# Mutations in an antibody Fv against a MerR family regulator

The starting antibody covered a largely helical surface of a MerR family DNA-binding transcriptional regulator from Nocardiopsaceae, where charged side chains flanked a short loop and a hydrophobic patch. Both the structures and the interface scores behind each outcome were computed, not measured.

Target: MERLLTPREASRVLGVDPKTLIRWEGEGRLMSLRTLGGHRRYPRTLVEQLAVPVPPLEEVVSTLRQVHDRALEIGAREEAATIARLMAVLDAEG

Starting Fv: VH: EVQLEQSGAELMKPGASVKISCKATGYSDSGIFIEWIKQRPGHSLEWIGEISLEEGNTYYNEKVKGKVTFTADASSNTAYMQLSSLTSEDSAVYYCARLFVKDNYWGQGTTLTVSS VL: DIELTQSPATLSVTPGDSVSLSCRASQSVDRHLHWYQQKSHESPRLLIKYASYRESGIPSRFSGSGSGTDFTLSINSVETEDFGVYFCQQRNGVSYTFGGGTKLDIK

Structure prediction before any mutation:
Amino acid sequence: MERLLTPREASRVLGVDPKTLIRWEGEGRLMSLRTLGGHRRYPRTLVEQLAVPVPPLEEVVSTLRQVHDRALEIGAREEAATIARLMAVLDAEG
Amino acid sequence: EVQLEQSGAELMKPGASVKISCKATGYSDSGIFIEWIKQRPGHSLEWIGEISLEEGNTYYNEKVKGKVTFTADASSNTAYMQLSSLTSEDSAVYYCARLFVKDNYWGQGTTLTVSS
Amino acid sequence: DIELTQSPATLSVTPGDSVSLSCRASQSVDRHLHWYQQKSHESPRLLIKYASYRESGIPSRFSGSGSGTDFTLSINSVETEDFGVYFCQQRNGVSYTFGGGTKLDIK
Repeated sequence: MERLLTPREASRVLGVDPKTLIRWEGEGRLMSLRTLGGHRRYPRTLVEQLAVPVPPLEEVVSTLRQVHDRALEIGAREEAATIARLMAVLDAEG
Repeated sequence: EVQLEQSGAELMKPGASVKISCKATGYSDSGIFIEWIKQRPGHSLEWIGEISLEEGNTYYNEKVKGKVTFTADASSNTAYMQLSSLTSEDSAVYYCARLFVKDNYWGQGTTLTVSS
Repeated sequence: DIELTQSPATLSVTPGDSVSLSCRASQSVDRHLHWYQQKSHESPRLLIKYASYRESGIPSRFSGSGSGTDFTLSINSVETEDFGVYFCQQRNGVSYTFGGGTKLDIK
């Protein structure tokens, strides 16, 4: 099950203040999921991927599937749809 | 280029207080965390805690509660660590560091000697 | 706190030997385990991040492996510039902790 981090937890993993996370999200550097209450949650594997070399495509797709399933579980429907489109693009490329 | 420059060596008497500085230059992001690490001769590295340079958010190792206080000056990108009620157990090299995996840098260290 | 136990404490080798350094965590740290090298009178230098990712500029003779509680730093064909102390660090817990270190001596 993909672990979702609060803004405070993600802030510590990345070593920056929470409002920097919001700015990075607006710049497209990371993605958050929104709960039905509007609270941000950060998939741990996506946060950690900021720190590692580009993983194999197979691993990226596996991560996105897990994040997609978690997004559906918490009601983050728009994010789930975005992830589904991304997975479709990655499959079409090969 | 990212650099962390620490203040110079200190020779202090027991019971005194000391403040060590760590100036960060070359960072393009704001709100970064600076870590503080202690290394006594013959001992391992010990994480003391962290502070963000912009908002001053702090996290302390529970083992240093009441001993250490972090502050930061956002305008100068400088973090400070104050040690109080010094004893010989506080004699060590103190490092500031950025420990983000894509941005890992250490200051040169500040040697603190506490002797009577 | 998560305790990290490094072994051996000291390792004496001849240049050209291959060695493995161990770090064991008291509870799982997943892959949040990092390796540093510290030479005499110097600040620590990051070698391996997230258990197995080599930091830029680190020679390929260094490699890391493991996850959870058992981690290994391997050095193939030790060179004279490699001696010093090696520390593991975890950043999975609330407090970050370091192992006690392994001193690599060249015999």

Numbering is sequential along each chain. Antibody residues are marked heavy or light, and unmarked residues belong to the target. Each mutant was made from, and compared with, the best design so far, called the incumbent.

## Heavy His52 and Met57, light Leu53

Histidine in place of heavy Ser52 and methionine in place of heavy Asn57 changed hydrogen-bond partners of Asp17. Leucine replaced light Tyr53, which lay against Val52 and Pro53. The mutant greatly underperformed in silico and had no reliable pose. Losing polar partners for Asp17 may have contributed.

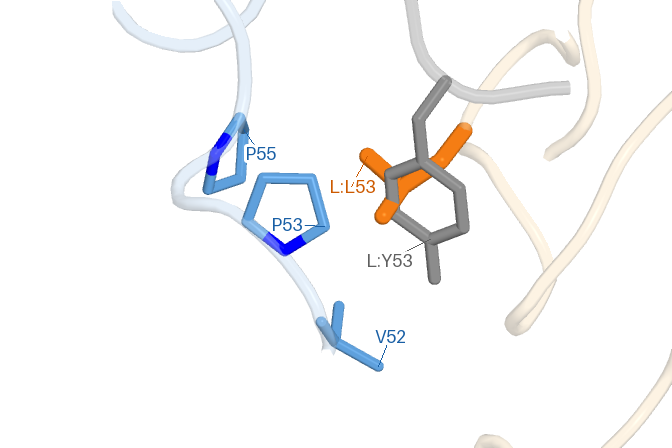
Leucine (orange) in place of light Tyr53 (gray), with target Val52, Pro53 and Pro55 (blue). Here and below, any dashes link polar atoms that lie close in one sampled model; only those that persist from model to model count as bonds in the text.

## Heavy Ile98, light Tyr49 and Ser96

Isoleucine replaced heavy Arg98, which hydrogen-bonded to the Leu14 and Gly15 backbone. Tyrosine replaced light Lys49, a framework residue grazing Ala51, and serine replaced light Tyr96, which hydrogen-bonded to Arg12. The set was predicted to be strongly deleterious. Its binding mode was uncertain, but the shorter side chains probably could not reach the old partners.

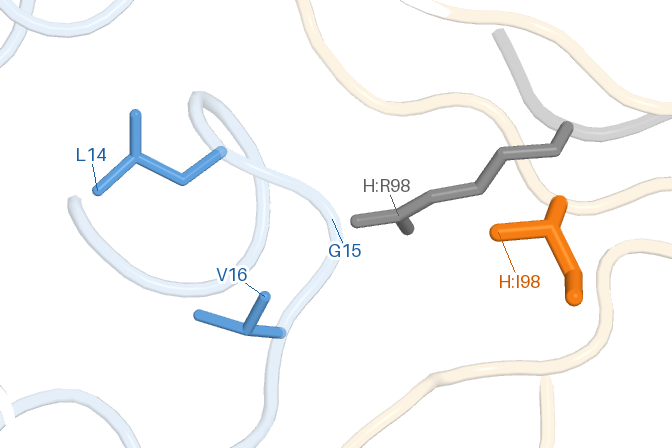
Isoleucine in place of heavy Arg98, with Leu14, Gly15 and Val16.

## Heavy Ile31 and Ser33

Isoleucine in place of heavy Gly31 and serine in place of heavy Phe33 altered residues paired backbone to backbone with Asp17 and Gly15, respectively. The mutant was inferior by the score and could not be placed confidently. Crowding at the glycine or loss of the ring could have disturbed that pairing.

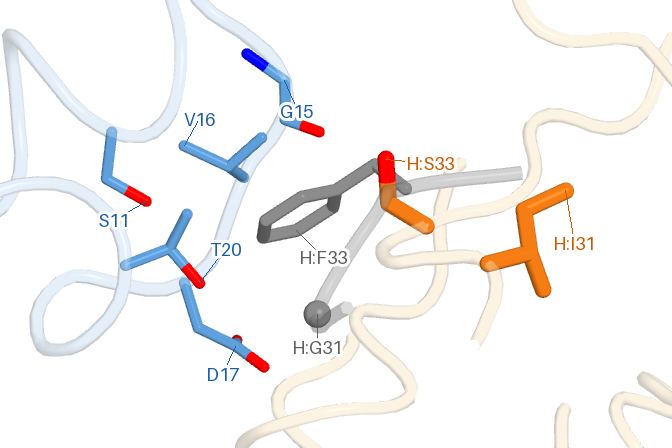
Heavy Ile31 and Ser33 laid onto the earlier pose, with Gly15, Val16 and Asp17.

## Heavy Asp54 and Arg102

Aspartate replaced heavy Glu54, which sat near the like-charged Asp17, and arginine replaced heavy Lys102, which contacted Leu50 and Ala51. The pair was predicted to be neutral and was not kept. The arginine hydrogen-bonded to the Leu50 and Pro53 backbone, while the aspartate presumably preserved the repulsion with Asp17.

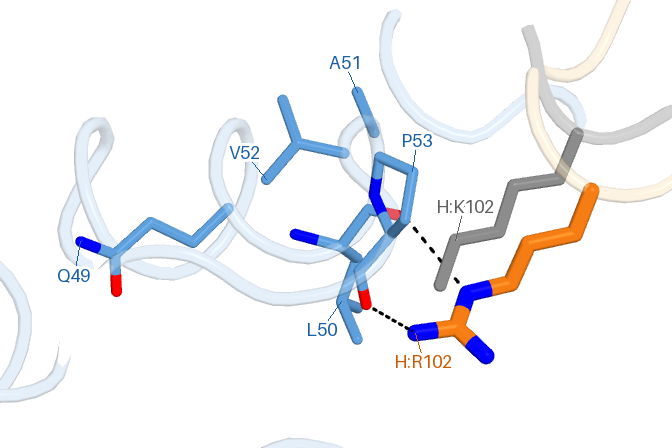
Arginine in place of heavy Lys102, with Leu50, Ala51 and Pro53.

## Heavy Arg54, Val59 and Tyr100

Arginine was put in place of heavy Glu54, beside Asp17. Valine replaced heavy Tyr59, which touched Arg8 and Arg12, and tyrosine replaced heavy Phe100, which rested on Leu14. The mutant outperformed the start in silico and became the incumbent.

Heavy Arg54 formed a salt bridge with Asp17 and a hydrogen bond to Thr20, despite nearby Lys19. The valine retained contact with Arg12, and the tyrosine covered Leu14 and Gly15. Turning repulsion into attraction was a plausible benefit, although no mutation was tested alone.

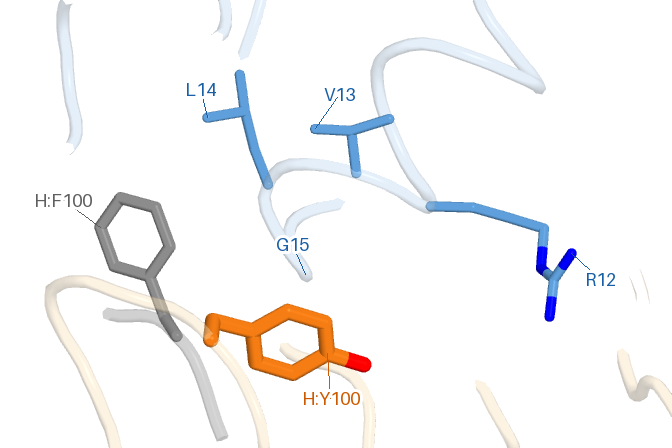
Tyrosine in place of heavy Phe100, with Arg12 through Gly15.

## Heavy Ala32 and Asn54, light Trp32

Alanine replaced heavy Ile32, which skimmed Gly15 and Val16, and asparagine replaced heavy Arg54, the partner of Asp17. Tryptophan replaced light His32, which hydrogen-bonded to Arg44 and Glu48. The result was far inferior by the score. The tryptophan contacted Val13 and Glu48, but the Asp17 salt bridge and the backbone pairing with Gly15 and Asp17 disappeared, probably at greater cost.

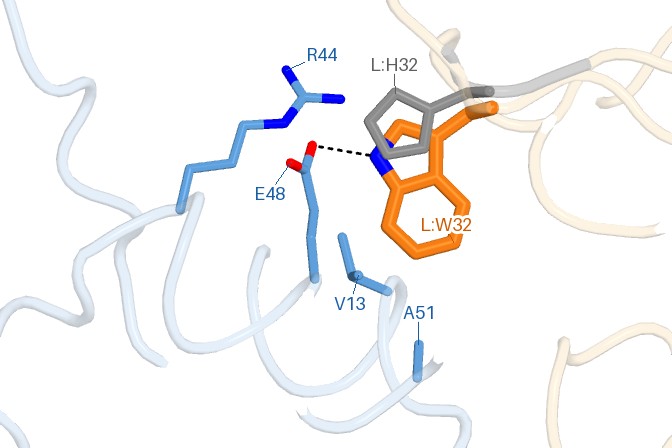
Tryptophan in place of light His32, with Val13, Arg44 and Glu48.

## Heavy Glu33, light Leu49 and Ile53

Glutamate replaced heavy Phe33, which covered Ser11 and Gly15 through Asp17. Leucine replaced light Lys49, near Ala51, and isoleucine replaced light Tyr53, on Val52 and Pro53. The mutant underperformed badly in silico, without a dependable pose. A carboxylate was probably a poor substitute for the packed ring, especially near Asp17.

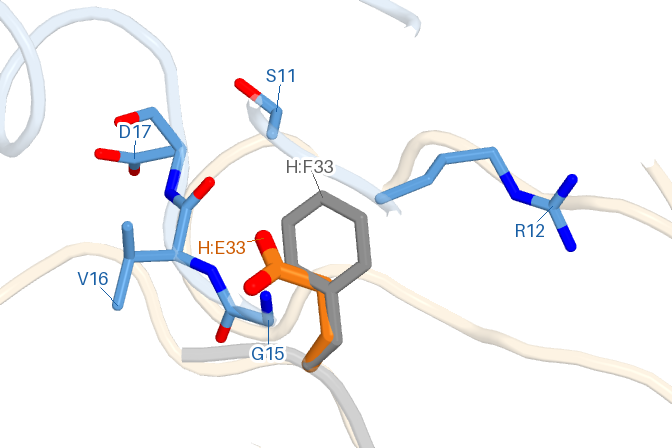
Glutamate in place of heavy Phe33, laid onto the earlier pose, with Ser11, Gly15 and Asp17.

## Heavy Asn98, light Asp94

Asparagine replaced heavy Arg98, bonded to the Gly15 backbone, and aspartate replaced light Val94, whose backbone bonded to Arg12. The pair was predicted to be highly deleterious. Those hydrogen bonds survived and the aspartate added a salt bridge with Arg12, so local contacts did not explain the decline. Contacts lost at Asp17, Leu50 and Val52 may have mattered.

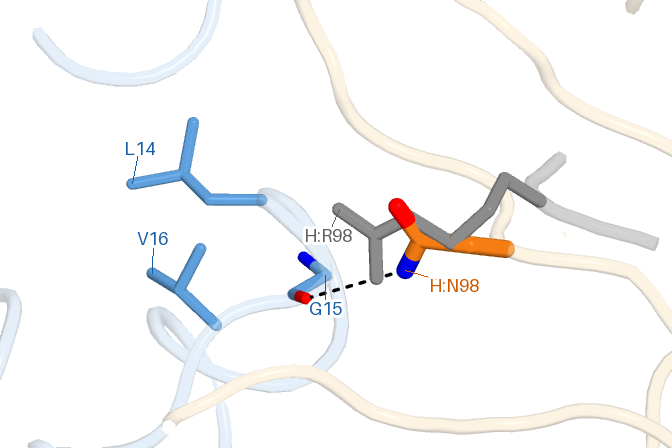
Asparagine in place of heavy Arg98, with Leu14, Gly15 and Val16.

## Heavy Asp54 and Phe100, light Gln92

Aspartate replaced heavy Arg54, paired with Asp17; phenylalanine replaced heavy Tyr100, on Leu14 and Gly15; and glutamine replaced light Asn92, hydrogen-bonded to Arg44. The mutant underperformed in silico. The glutamine kept that bond and the phenylalanine lay against Val13 and Leu14, leaving renewed repulsion with Asp17 as the likeliest cause.

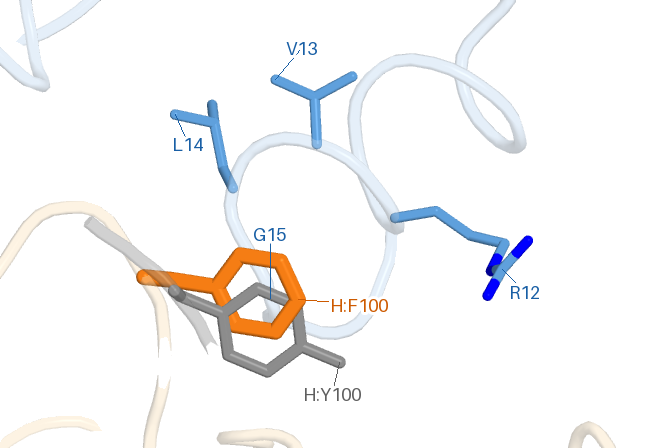
Phenylalanine in place of heavy Tyr100, with Arg12 through Gly15.

## Heavy Ala50 and Asp59

Alanine in place of heavy Glu50 and aspartate in place of heavy Val59 changed the salt-bridge and packing partners of Arg12, respectively. By the score, the mutant was far inferior. The alanine hardly reached Arg12, while the aspartate bridged to Arg8 and Arg12, and heavy Glu35 to Arg12. The acid's placement therefore seemed to matter more than charge alone.

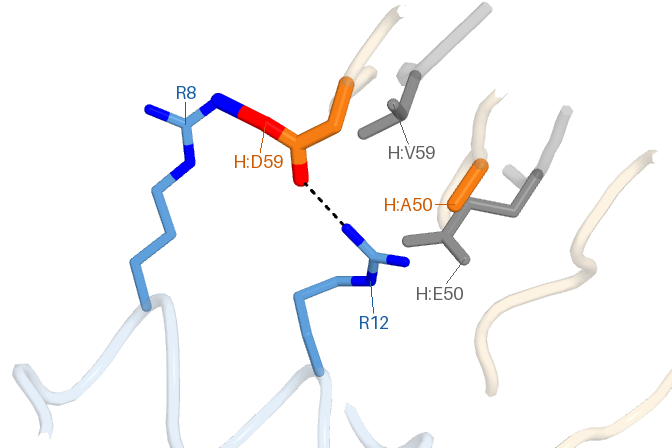
Heavy Ala50 and Asp59, with Arg8 and Arg12.

## Heavy Lys31 and Phe102

Lysine replaced heavy Gly31, the backbone partner of Asp17, and phenylalanine replaced heavy Lys102, which touched Ala51 and bonded to the Leu50 backbone. The combination was predicted to be severely deleterious, and no trustworthy pose emerged. The glycine site may have lacked room, and a phenyl ring cannot donate the lysine's hydrogen bond.

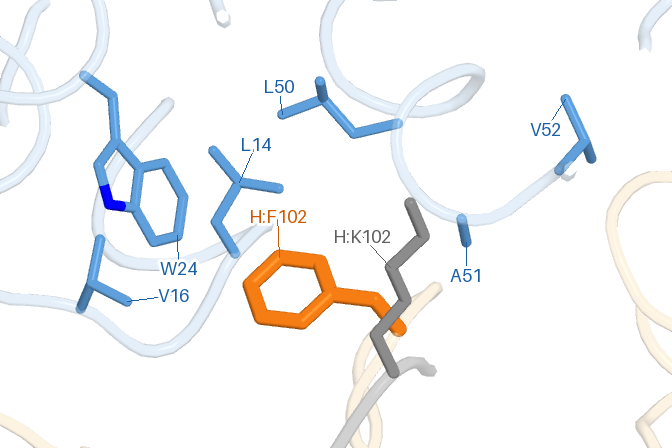
Phenylalanine in place of heavy Lys102, with Trp24, Leu50 and Ala51.

## Heavy Thr31 and Leu98, light Tyr94

Threonine replaced heavy Gly31, leucine replaced heavy Arg98 and tyrosine replaced light Val94, residues hydrogen-bonded to Asp17, Gly15 and Arg12, respectively. The mutant underperformed by a wide margin in silico. Its contacts were unresolved, although the result again fitted a preference for glycine at heavy position 31.

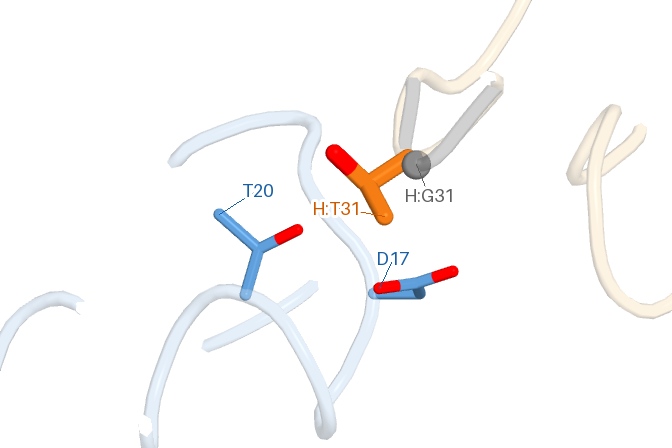
Threonine in place of heavy Gly31, laid onto the earlier pose, with Asp17 and Thr20.

## Heavy Thr30 and Tyr59, light Phe32

Threonine replaced heavy Ser30, which brushed Asp17, and tyrosine replaced heavy Val59, against Arg12. Phenylalanine replaced light His32, hydrogen-bonded to Arg44 and Glu48. The mutant was greatly inferior by the score, with no settled pose. A nonpolar ring may have suited those charged residues poorly.

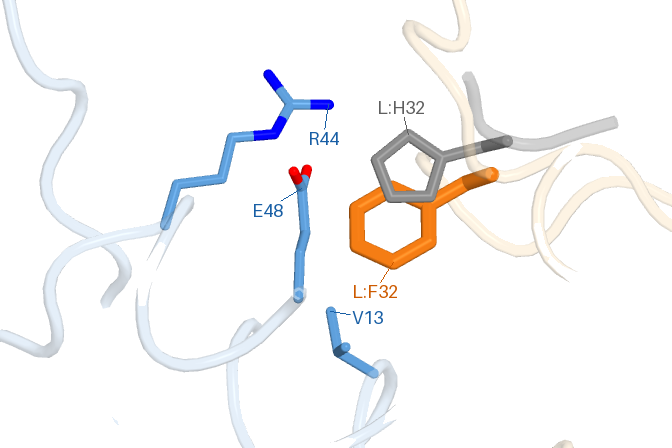
Phenylalanine in place of light His32, with Val13, Arg44 and Glu48.

## Light Ser50 and Pro94

Serine replaced light Tyr50, which lay across Glu48, Ala51 and Val52, and proline replaced light Val94, whose backbone bonded to Arg12. The pair was predicted to be beneficial and was carried forward.

The proline kept that bond, and the serine only grazed Glu48. Heavy Tyr100 gained packing against Arg12 and Val13, and heavy Val101 paired with the Val13 backbone. Removing the ring may have let the third heavy-chain loop settle closer, or proline may have stiffened its own loop.

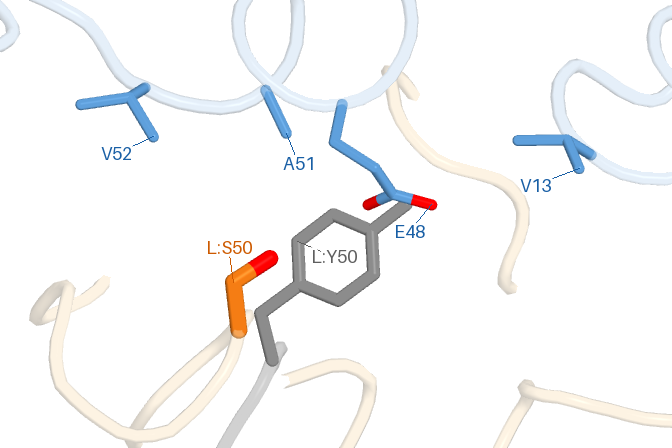
Serine in place of light Tyr50, with Glu48, Ala51 and Val52.

## Heavy Asp31 and Arg33, light Lys50

Aspartate replaced heavy Gly31 and arginine replaced heavy Phe33, the backbone partners of Asp17 and Gly15. Lysine replaced light Ser50, near Glu48. The mutant sharply underperformed the new incumbent in silico and could not be positioned reliably. Charged side chains probably disrupted the close fit against the target loop.

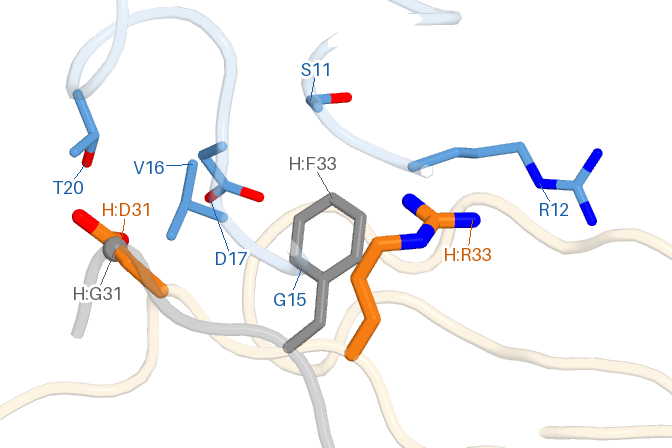
Heavy Asp31 and Arg33, with Arg12, Gly15 and Asp17.

## Heavy Asp54, light Tyr32 and Ser91

Aspartate replaced heavy Arg54, paired with Asp17. Tyrosine in place of light His32 and serine in place of light Arg91 changed hydrogen-bond partners of Arg44. The set was predicted to be strongly deleterious. The serine added a side-chain bond to Arg44, whereas the tyrosine only packed there. The aspartate bridged to Lys19 but faced Asp17, and heavy Val101 lost its hold on Val13; either change could have outweighed the gains.

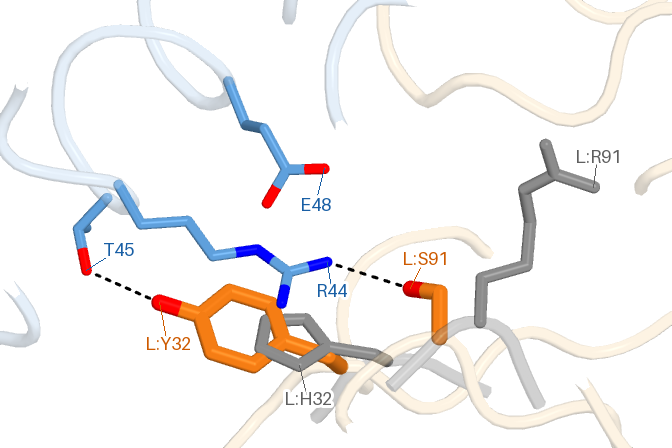
Light Tyr32 and Ser91, with Arg44, Thr45 and Glu48.

## Heavy Tyr50, His54 and Leu100

Tyrosine replaced heavy Glu50 and histidine replaced heavy Arg54, the salt-bridge partners of Arg12 and Asp17. Leucine replaced heavy Tyr100, which spanned Arg12 through Gly15. The mutant proved far inferior by the score. The tyrosine lay against Arg12, the histidine made no lasting contact and the leucine reached only Gly15. Lost charge pairing and reduced packing probably both contributed.

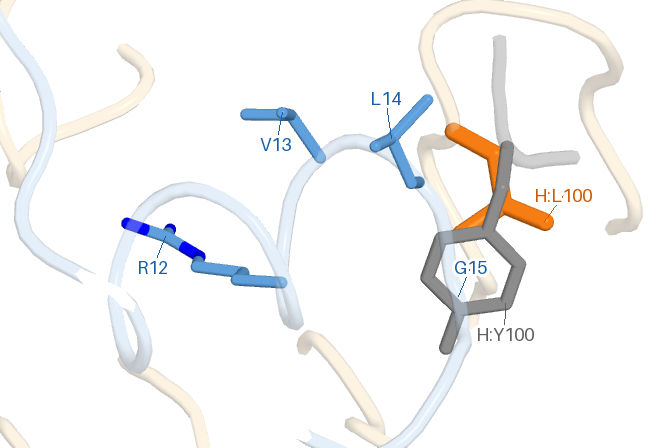
Leucine in place of heavy Tyr100, with Arg12 through Gly15.

## The final design and the target's preferences

The best design carried heavy Arg54, Val59 and Tyr100 with light Ser50 and Pro94. It far outperformed the start in silico, and its interface was predicted with moderate confidence.

Final Fv: VH: EVQLEQSGAELMKPGASVKISCKATGYSDSGIFIEWIKQRPGHSLEWIGEISLREGNTVYNEKVKGKVTFTADASSNTAYMQLSSLTSEDSAVYYCARLYVKDNYWGQGTTLTVSS VL: DIELTQSPATLSVTPGDSVSLSCRASQSVDRHLHWYQQKSHESPRLLIKSASYRESGIPSRFSGSGSGTDFTLSINSVETEDFGVYFCQQRNGPSYTFGGGTKLDIK

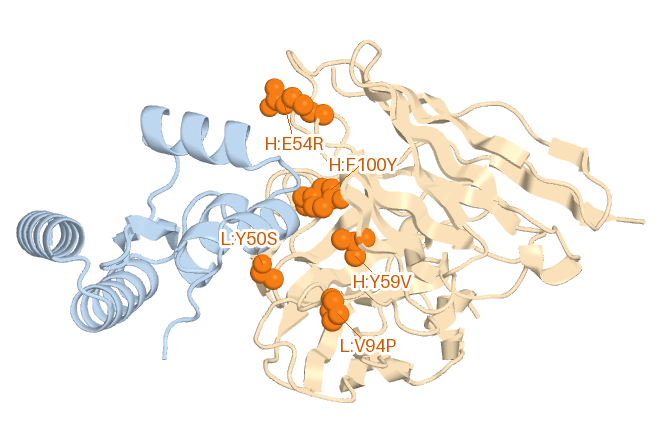
The final complex, with the target pale blue, the antibody pale orange and the changed side chains as orange spheres.

The predictions favored a close backbone fit along Val13 to Asp17, provided by heavy Gly31, Phe33, Arg98 and Val101, with an aromatic ring at heavy position 100. They also favored well-placed opposite charges: heavy Glu50 for Arg12 and heavy Arg54 for Asp17. In the light chain, the preferred design offered polar light His32 and Asn92 to Arg44, and combined a small residue at position 50 with proline at 94.

The predictions disfavored mutants with a side chain at heavy position 31, a polar or charged replacement for heavy Phe33, a shorter residue for heavy Arg98, an acid at heavy position 54 or a larger ring for light His32. Extra salt bridges did not ensure improvement. Because mutations always came in groups, each single-position preference remained an inference.